Scientist: The target is a bacterial DUF5615 domain-containing protein.

Target sequence: MKVLLDVGVSPRLRRPLREQLGVVAVESAELHNWGSLRDDELLAAAKRGGFTAFVTTDKRMAAEQPHAPVAIIAVDHGTRAGLVAGAAGIAEAIRSTRPGEHRLVPIARVRR

Starting antibody Fv, with heavy (HC) and light (LC) chains each numbered sequentially: VH: EVQLVQSGAEVKKPGDSLKISCKGSGYDVLKYYLGWVRQKPGKGLEWMGIIYPGDNFTRYSPSSLGQVSISVDKSISTAYLQWSSLKASDTAMYYCARRPELPRRGKNPSGKQYWGQGTLVTVSS VL: QSVLTQPPSVSAAPGQKVTISCSGSNSNSDFFGVSWYQQLPETAPKLLIYENNKRASGIPDRFSGSKSGTSATLGITGLQTGDEADYYCGTTHIKKVGEVFGTGTKVTVL

Co-folded model of the target and the binder:
């Protein structure tokens, strides 16, 4: 299992997500300079890179890609605090979502 | 405005240690990937490695792995590229560069890239 | 070996058009998102084109990019003396960190 974080998802989710999922690779799209890709190119690159799940704040992309080659996990907020607090829910969605499917994970907005 | 200001030129001998710096300002340094690019005399550009200052996650190119160290001092928003033992083949111009903000969805293409002014390192006997 | 090959040099008179090719060393479509950079003498590289054909902020429309398969092209129309520089293509690769840069092309304005 290999998880890709979109440019809008804080890379600080990497560690809490690995703690929930065990031995998995979690990488940011920004690491590979894939943030410059169109949505279809990005999802194709993710598939070819061995990624099985894609975490994004872009809820429209999740709805617009019904045949995506990876599972799409859409989150409400990309803030570090909210994502870290919601890491268990994100991990659950990753385990239960298949390629071509998508899941919305509500993330509480953390203030202060 | 976003700025990356690098330390000054260095003249060294083989075997010397060296630590060059890149200070970021005008943005939240902890939220953007930063990398180092090498350009040897008369040659092209080569990424050496990339760090995420927010959690110190670092990835090196194969040619740089074990040869240099990339680090960040968060308290002064400064990234470093460091050698424990320079070689003559380390003679090059070194740039730090922040990853651009590229639109995935949007009104304003990020398209903007930020590079330091370069640090010339000369290693000679 | 991930090598992006460019012609070593091209030249033209002011006002003319030049094109610069960038091609991968293998024929599969592992190229993702081609960028183009201008490096004026003794300066840091400057992003011209990203995502194959989109101009970076502030870049005039006489600079254009295109991609077909494993080959990409930078076009410069209305060539000016200030365009004399080294030009690099760059692309993401599935297995590489950052970008893989091309071999570089020197543009000379005659």
């Amino acid at each position: 299992m290999k998880v890709l974080l979109d440019v809008g998802v804080s890379p600080r989710l990497r560690r809490p997500l690995r703690e929930q999922l065990g031995v998995v690779a979690v990488e940011s799209a920004e690491l590979h300079n894939w943030g410059s890709l169109r949505d279809d190119e990005l999802l194709a690159a993710a598939k070819r890179g061995g990624f099985t799940a894609f975490v994004t704040t872009d809820k429209r992309m999740a709805a617009e890609q019904p045949h995506a080659p990876v599972a799409i996990i859409a989150v409400d907020h990309g803030t570090r605090a909210g994502l870290v607090a919601g890491a268990a829910g994100i991990a659950e969605a990753i385990r239960s979502t298949r390629p071509g499917e998508h899941r919305l994970v509500p993330i509480a907005r953390v203030r202060r | 405005e976003v700025q990356l200001v690098q330390s000054g030129a260095e003249v060294k001998k083989p075997g010397d240690s060296l630590k060059i710096s890149c200070k970021g300002s005008g943005y939240d340094v902890l939220k953007y990937y930063l990398g180092w690019v090498r350009q040897k005399p008369g040659k092209g550009l080569e990424w050496m490695g990339i760090i995420y200052p927010g959690d110190n996650f670092t990835r090196y190119s194969p040619s740089s792995l074990g040869q240099v160290s990339i680090s960040v001092d968060k308290s002064i928003s400064t990234a470093y590229l460091q050698w424990s033992s320079l070689k003559a083949s380390d003679t090059a111009m070194y740039y730090c560069a922040r990853r651009p903000e590229l639109p995935r969805r949007g009104k304003n293409p990020s398209g903007k890239q930020y590079w330091g002014q370069g640090t010339l390192v000369t290693v000679s006997s | 070996q991930s090598v992006l090959t460019q012609p070593p040099s091209v030249s033209a008179a002011p006002g003319q058009k030049v094109t610069i090719s960038c091609s991968g060393s293998n024929s599969n479509s592992d190229f993702f998102g081609v960028s183009w950079y201008q490096q004026l003498p003794e300066t840091a590289p400057k992003l011209l084109i990203y995502e194959n054909n989109k101009r970076a902020s502030g870049i005039p429309d006489r600079f254009s990019g295109s991609k077909s398969g494993t080959s990409a092209t930078l076009g410069i129309t209305g060539l000016q003396t200030g365009d004399e520089a080294d030009y690099y293509c760059g692309t993401t690769h599935i297995k590489k960190v950052g970008e893989v840069f091309g071999t570089g092309t020197k543009v000379t304005v005659l």

Colleague: All structures and binding effects here are computed predictions, not laboratory measurements.

Scientist: What does HC R104W, in CDR-H3, do in the first trial?

Colleague: It is predicted to bind more weakly. The arginine forms salt bridges with target D6 and D39 and lies against V7 and M61. Tryptophan has no reliable placement, and probably suits this acidic patch poorly because it brings bulk without charge.

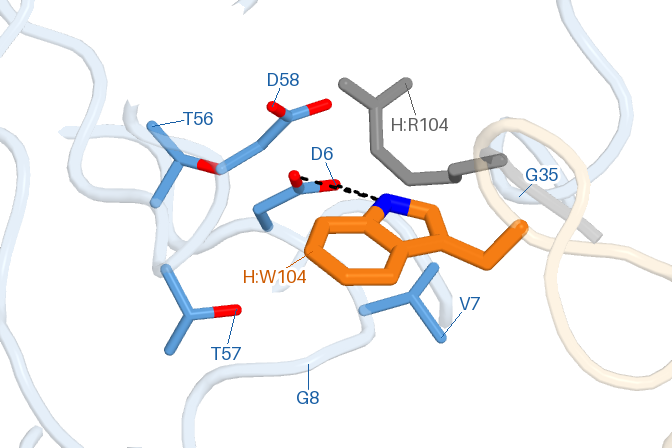
HC R104W near target D6, V7 and D58, with the old side chain gray, the new one orange and target residues blue. These views use one predicted model apiece and draw its polar contacts as dashes; the text goes by what most predictions agree on, which may be fewer bonds.

Scientist: What about HC R59K in CDR-H2 with LC D30Y in CDR-L1?

Colleague: Weaker binding is predicted. HC R59 pairs with target E27 and touches L31, while LC D30 pairs with target R48. Lysine keeps the charge with less reach, and tyrosine drops the charge, but the pose is too uncertain to show which matters.

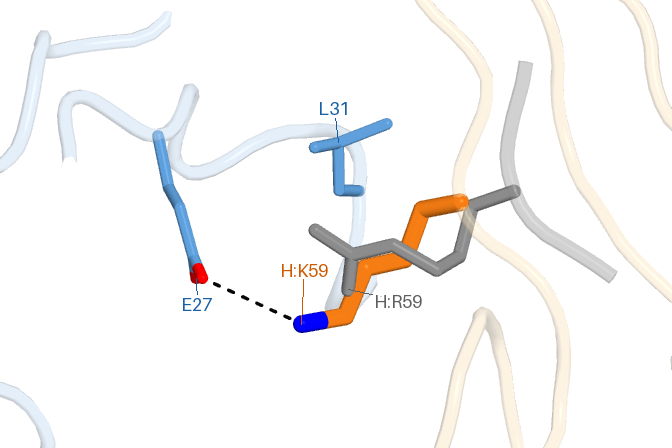
HC R59K beside target E27 and L31.

Scientist: Suppose HC R104W comes with LC F32N/I94Y, in CDR-L1 and CDR-L3?

Colleague: That design is predicted to bind much more weakly. Besides removing the arginine, it alters LC F32, which rests on target L37 and A45, and LC I94, which rests on target R48. No dependable pose emerges. It fares worse than HC R104W alone, so the LC pair seems to add a cost, perhaps by disturbing nonpolar packing.

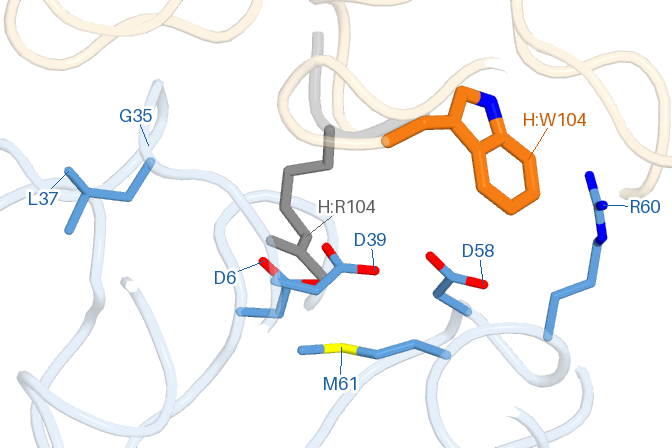
HC R104W among target D6, D39, D58 and M61.

Scientist: And LC D30G/F32L/K96L, spanning CDR-L1 and CDR-L3?

Colleague: This one is predicted to bind more tightly and becomes the baseline. Glycine gives up the salt bridge to target R48. LC L32 sits against target W34 and A45, where phenylalanine met L37 and A45, and LC 96 only grazes target H32 before and after. LC Y50 also gains contact with target S36. A smaller hydrophobic residue may let the chain settle better, though the three replacements cannot be separated.

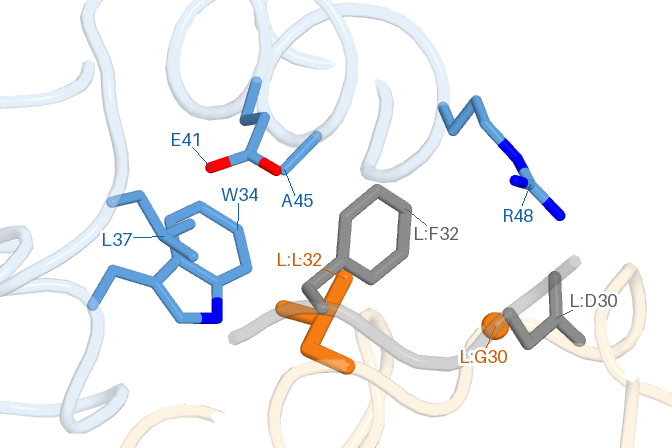
LC F32L and D30G near target W34, L37, A45 and R48.

Scientist: How does HC W52 fare in CDR-H2, with HC Y52W as the only replacement?

Colleague: The prediction is for much weaker binding. Tyrosine lies against target P11 and R12, in a helix, and with tryptophan the complex cannot be placed with confidence. The larger ring may be harder to accommodate there.

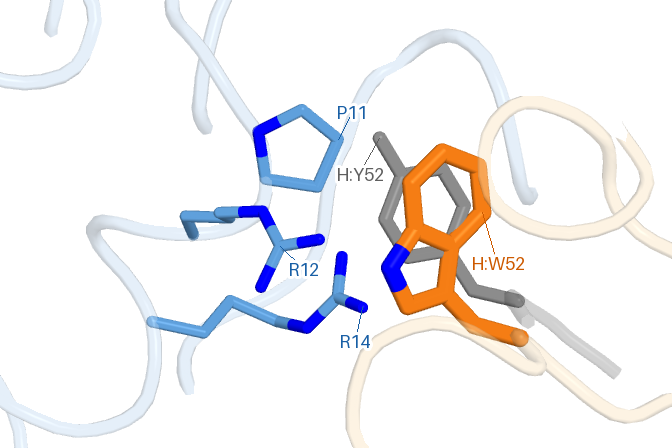
HC Y52W next to target P11, R12 and R14.

Scientist: What happens with LC Y50W in the framework, plus LC T92V/I94A in CDR-L3?

Colleague: Predicted binding is about the same, so the baseline stays. Tryptophan touches target S36 as tyrosine does. LC V92 adds target W34 to the N33 contact, while LC A94 loses W34 but keeps A45 and R48. Elsewhere, HC R104 loses both salt bridges. Gains and losses may cancel, or those bridges may be dispensable.

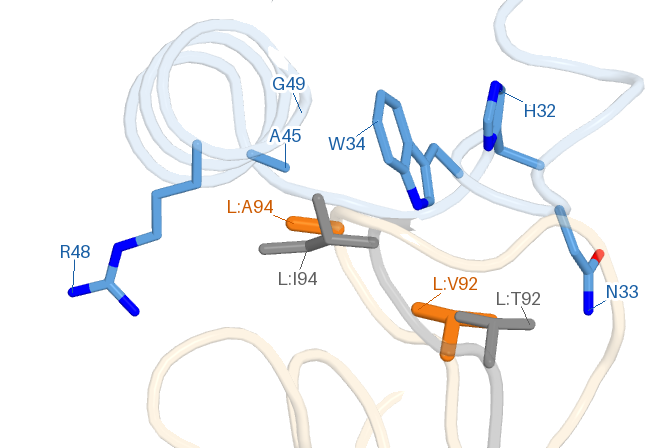
LC I94A and T92V near target N33, W34, A45 and R48.

Scientist: What does HC Y33L, in CDR-H1, do together with LC I94V?

Colleague: They are predicted to make it bind much more weakly, with no trustworthy pose. HC Y33 hydrogen-bonds to target R14 and S28 and presses against E30 and L31. Leucine cannot make those side-chain bonds, which is a plausible cause. However, LC 94 also shrinks where it meets target W34, A45 and R48.

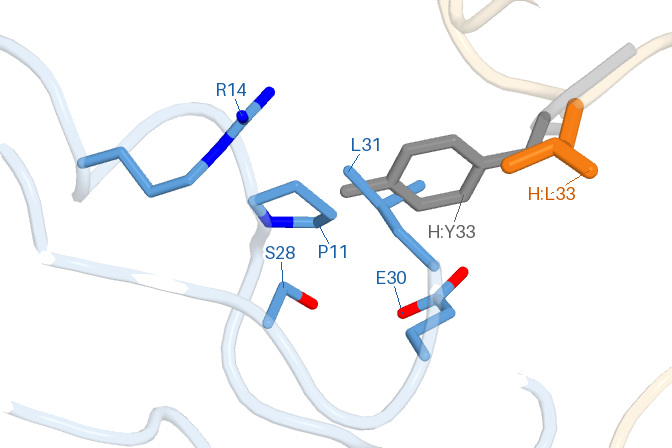
HC Y33L among target R14, S28, E30 and L31.

Scientist: And HC Y33L/L102F with LC T92S?

Colleague: Again the design is predicted to bind much more weakly, and its placement is unresolved. In the baseline, HC L102 in CDR-H3 touches target S36, and LC T92 touches target N33. Either replacement could contribute, but sharing HC Y33L with the previous trial points toward the lost tyrosine.

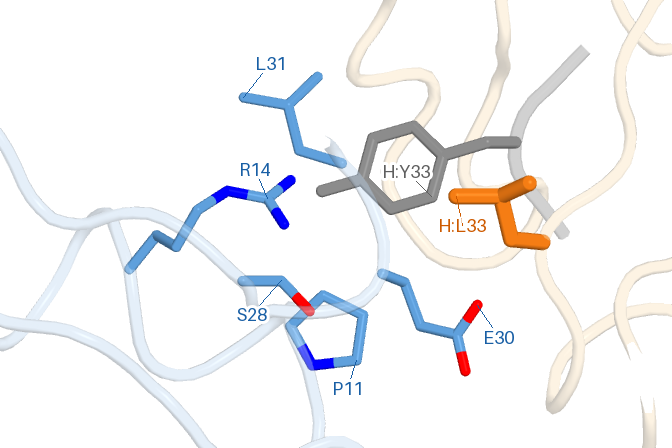
HC Y33L facing target P11, R14, S28 and L31.

Scientist: What comes of HC D55S in CDR-H2?

Colleague: Much weaker binding is predicted from that one replacement. The aspartate forms a salt bridge with target R14, and its backbone hydrogen-bonds to target R15. The serine variant has no convincing pose. Serine is polar but neutral, so this arginine-rich helix probably favors the negative charge.

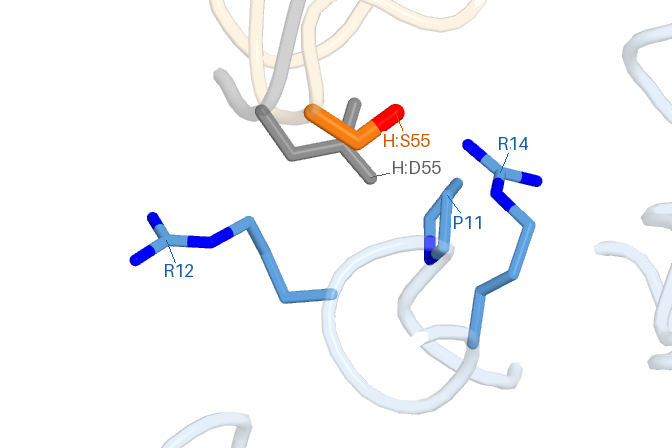
HC D55S laid onto the earlier design's pose, near target P11, R12 and R14.

Scientist: How about HC Y52W combined with LC E51Y/K54T in CDR-L2?

Colleague: The combination is predicted to bind more weakly. HC W52 keeps target P11 but loses R12. LC Y51 retains target S36, adds L37 and removes a negative charge near target E41. LC T54 loses lysine's faint contact with target S36, and HC R104 picks up target V7. The drop is smaller than with HC Y52W alone, so the LC pair may partly compensate.

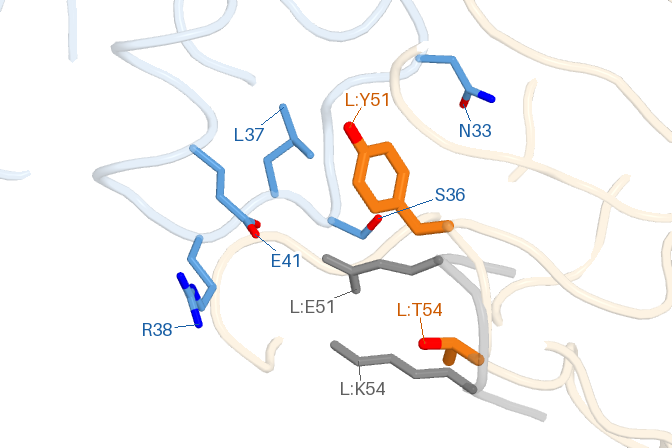
LC E51Y and K54T near target S36, L37 and E41.

Scientist: What follows from HC R104D/R105H in CDR-H3?

Colleague: It is predicted to bind more weakly. In the baseline, HC R104 forms salt bridges with target D6 and D39, and HC R105 with target D39, D58 and E64. The new aspartate merely brushes target T57, while histidine hydrogen-bonds to target D6 and touches M61. Other contacts shift too, with LC N52 bonding to target E41 and LC L32 leaving target W34. Losing positive charge against so many acids is the likely cost.

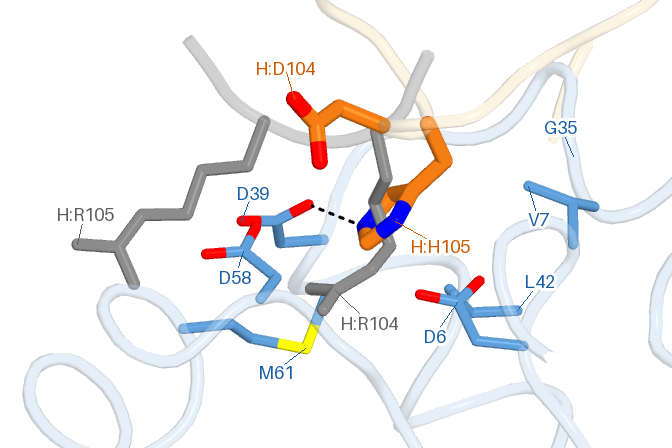
HC R105H and R104D near target D6, D39, D58 and M61, with the old binder laid onto the new pose.

Scientist: And LC I94V by itself?

Colleague: Tighter binding is predicted, and this becomes the baseline. Valine keeps target A45 and R48 while giving up W34. It may fit this helix more comfortably, though the contacts alone do not explain the gain. The result also implicates HC Y33L in their earlier pairing.

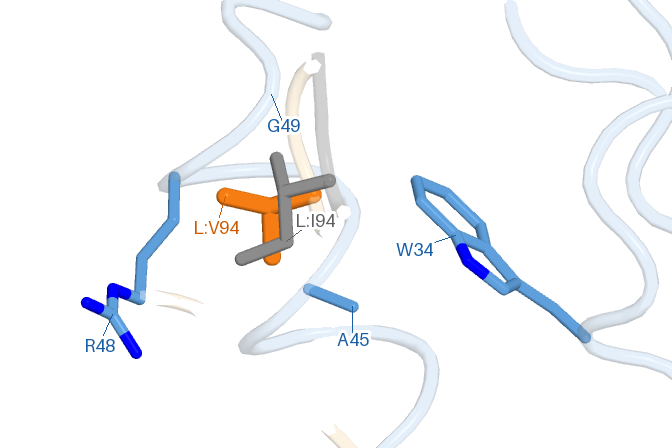
LC I94V beside target W34, A45, R48 and G49.

Scientist: What is the effect of LC V97N in CDR-L3?

Colleague: The variant is predicted to bind much more weakly, and no pose is well supported. Valine rests on target L31, a hydrophobic side chain in a helix. Asparagine's amide would probably shed water there without finding a hydrogen-bond partner.

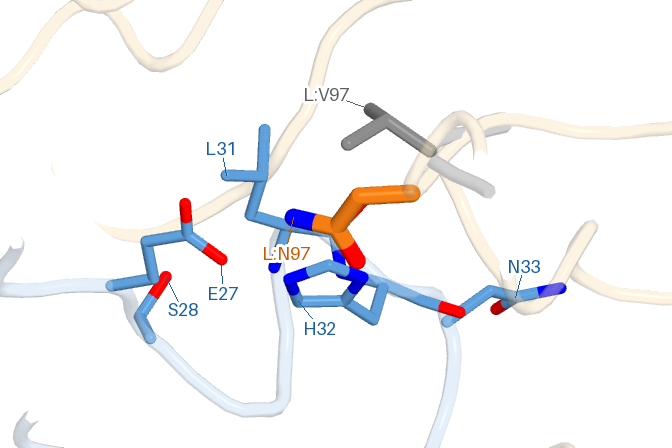
LC V97N laid onto the earlier design's pose, near target L31, H32 and N33.

Scientist: What about HC G54E/R99Y, in CDR-H2 and CDR-H3, with LC H93W in CDR-L3?

Colleague: Together they are predicted to bind much more weakly. The backbone of HC G54 hydrogen-bonds to target R12. HC R99 bonds to the backbone of target E30 and L31 and lies against N33, while LC H93 hardly reaches target W34. Crowding or loss of arginine's hydrogen bonds could be responsible, but without a reliable pose no one replacement can be singled out.

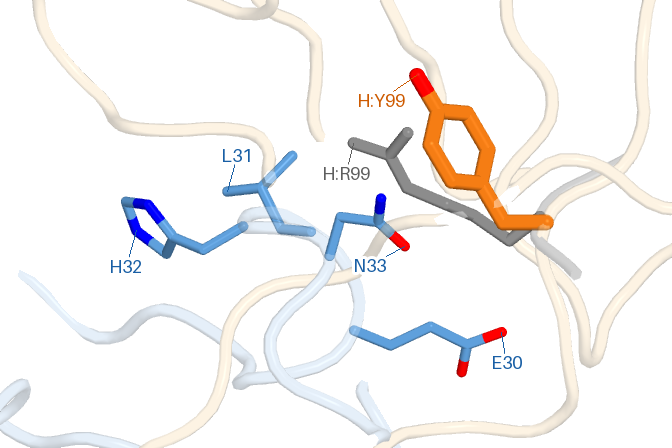
HC R99Y laid onto the earlier design's pose, near target E30, L31 and N33.

Scientist: How does LC L32V/Y50H turn out?

Colleague: It is predicted to bind more tightly and takes over as the baseline. Valine keeps all of leucine's current contacts, with target W34, L37 and A45. Histidine hydrogen-bonds to S36 in the target loop, where tyrosine only leaned on it. LC E51 gains target L37, while HC R59 leaves target L31. Smaller side chains and the new bond may improve the fit, but neither replacement is tested alone.

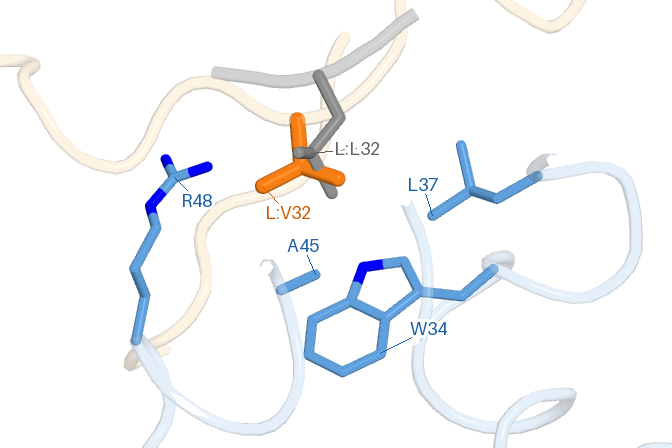
LC L32V among target W34, L37, A45 and R48.

Scientist: And HC Y52F/D55F/R105M?

Colleague: Predicted binding is much weaker, with the pose left uncertain. HC 52 loses its hydroxyl beside target P11 and R12. HC 55 loses the charge that pairs with target R14, and HC 105 the charge that pairs with target D6 and D39. Neutralizing both patches is a likely cause, consistent with earlier replacements at those two positions.

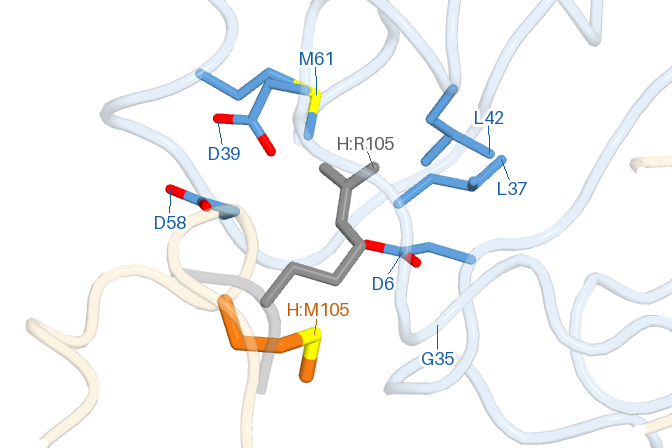
HC R105M near target D6, D39, L42 and D58.

Scientist: Which design comes out best overall?

Colleague: The one carrying LC D30G/F32V/Y50H/I94V/K96L with the original HC. It is predicted to bind much more tightly than the start, with a confidently modelled interface.

Final sequence: VH: EVQLVQSGAEVKKPGDSLKISCKGSGYDVLKYYLGWVRQKPGKGLEWMGIIYPGDNFTRYSPSSLGQVSISVDKSISTAYLQWSSLKASDTAMYYCARRPELPRRGKNPSGKQYWGQGTLVTVSS VL: QSVLTQPPSVSAAPGQKVTISCSGSNSNSGFVGVSWYQQLPETAPKLLIHENNKRASGIPDRFSGSKSGTSATLGITGLQTGDEADYYCGTTHVKLVGEVFGTGTKVTVL

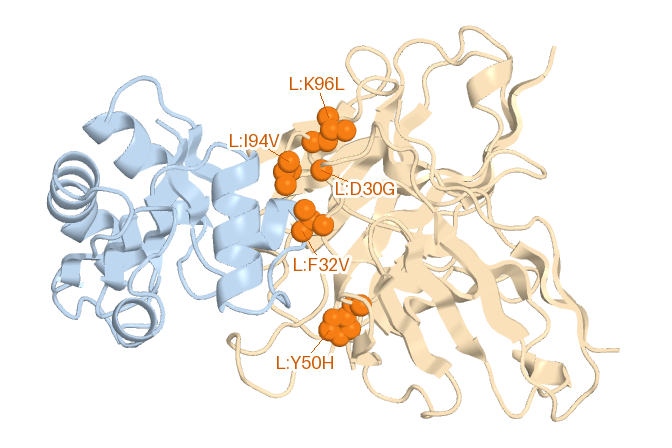
The final complex, with the target pale blue, the binder pale orange and side chains that differ from the start as orange spheres.

Scientist: So what does this target want from a binder?

Colleague: The predictions favor matched charges on the HC: aspartate at HC 55 for target R14, and arginines at HC 104 and 105 facing the acidic patch. In the final model, HC R105 pairs with target D6 and D39, while HC R104 hydrogen-bonds to T57. They also favor HC Y33 bonding to target R14 and S28, and HC Y52 against target P11 and R12. HC R99 bonds to the target backbone, though its contribution is never isolated.

On the LC, they favor compact hydrophobic residues, with valines at LC 32 and 94 against target W34 and A45, and at LC 97 against target L31. LC H50 offers target S36 a hydrogen bond. The things to avoid are stripping charge from HC 55, 104 or 105, putting leucine at HC 33, enlarging HC 52 to tryptophan, and placing a polar amide at LC 97.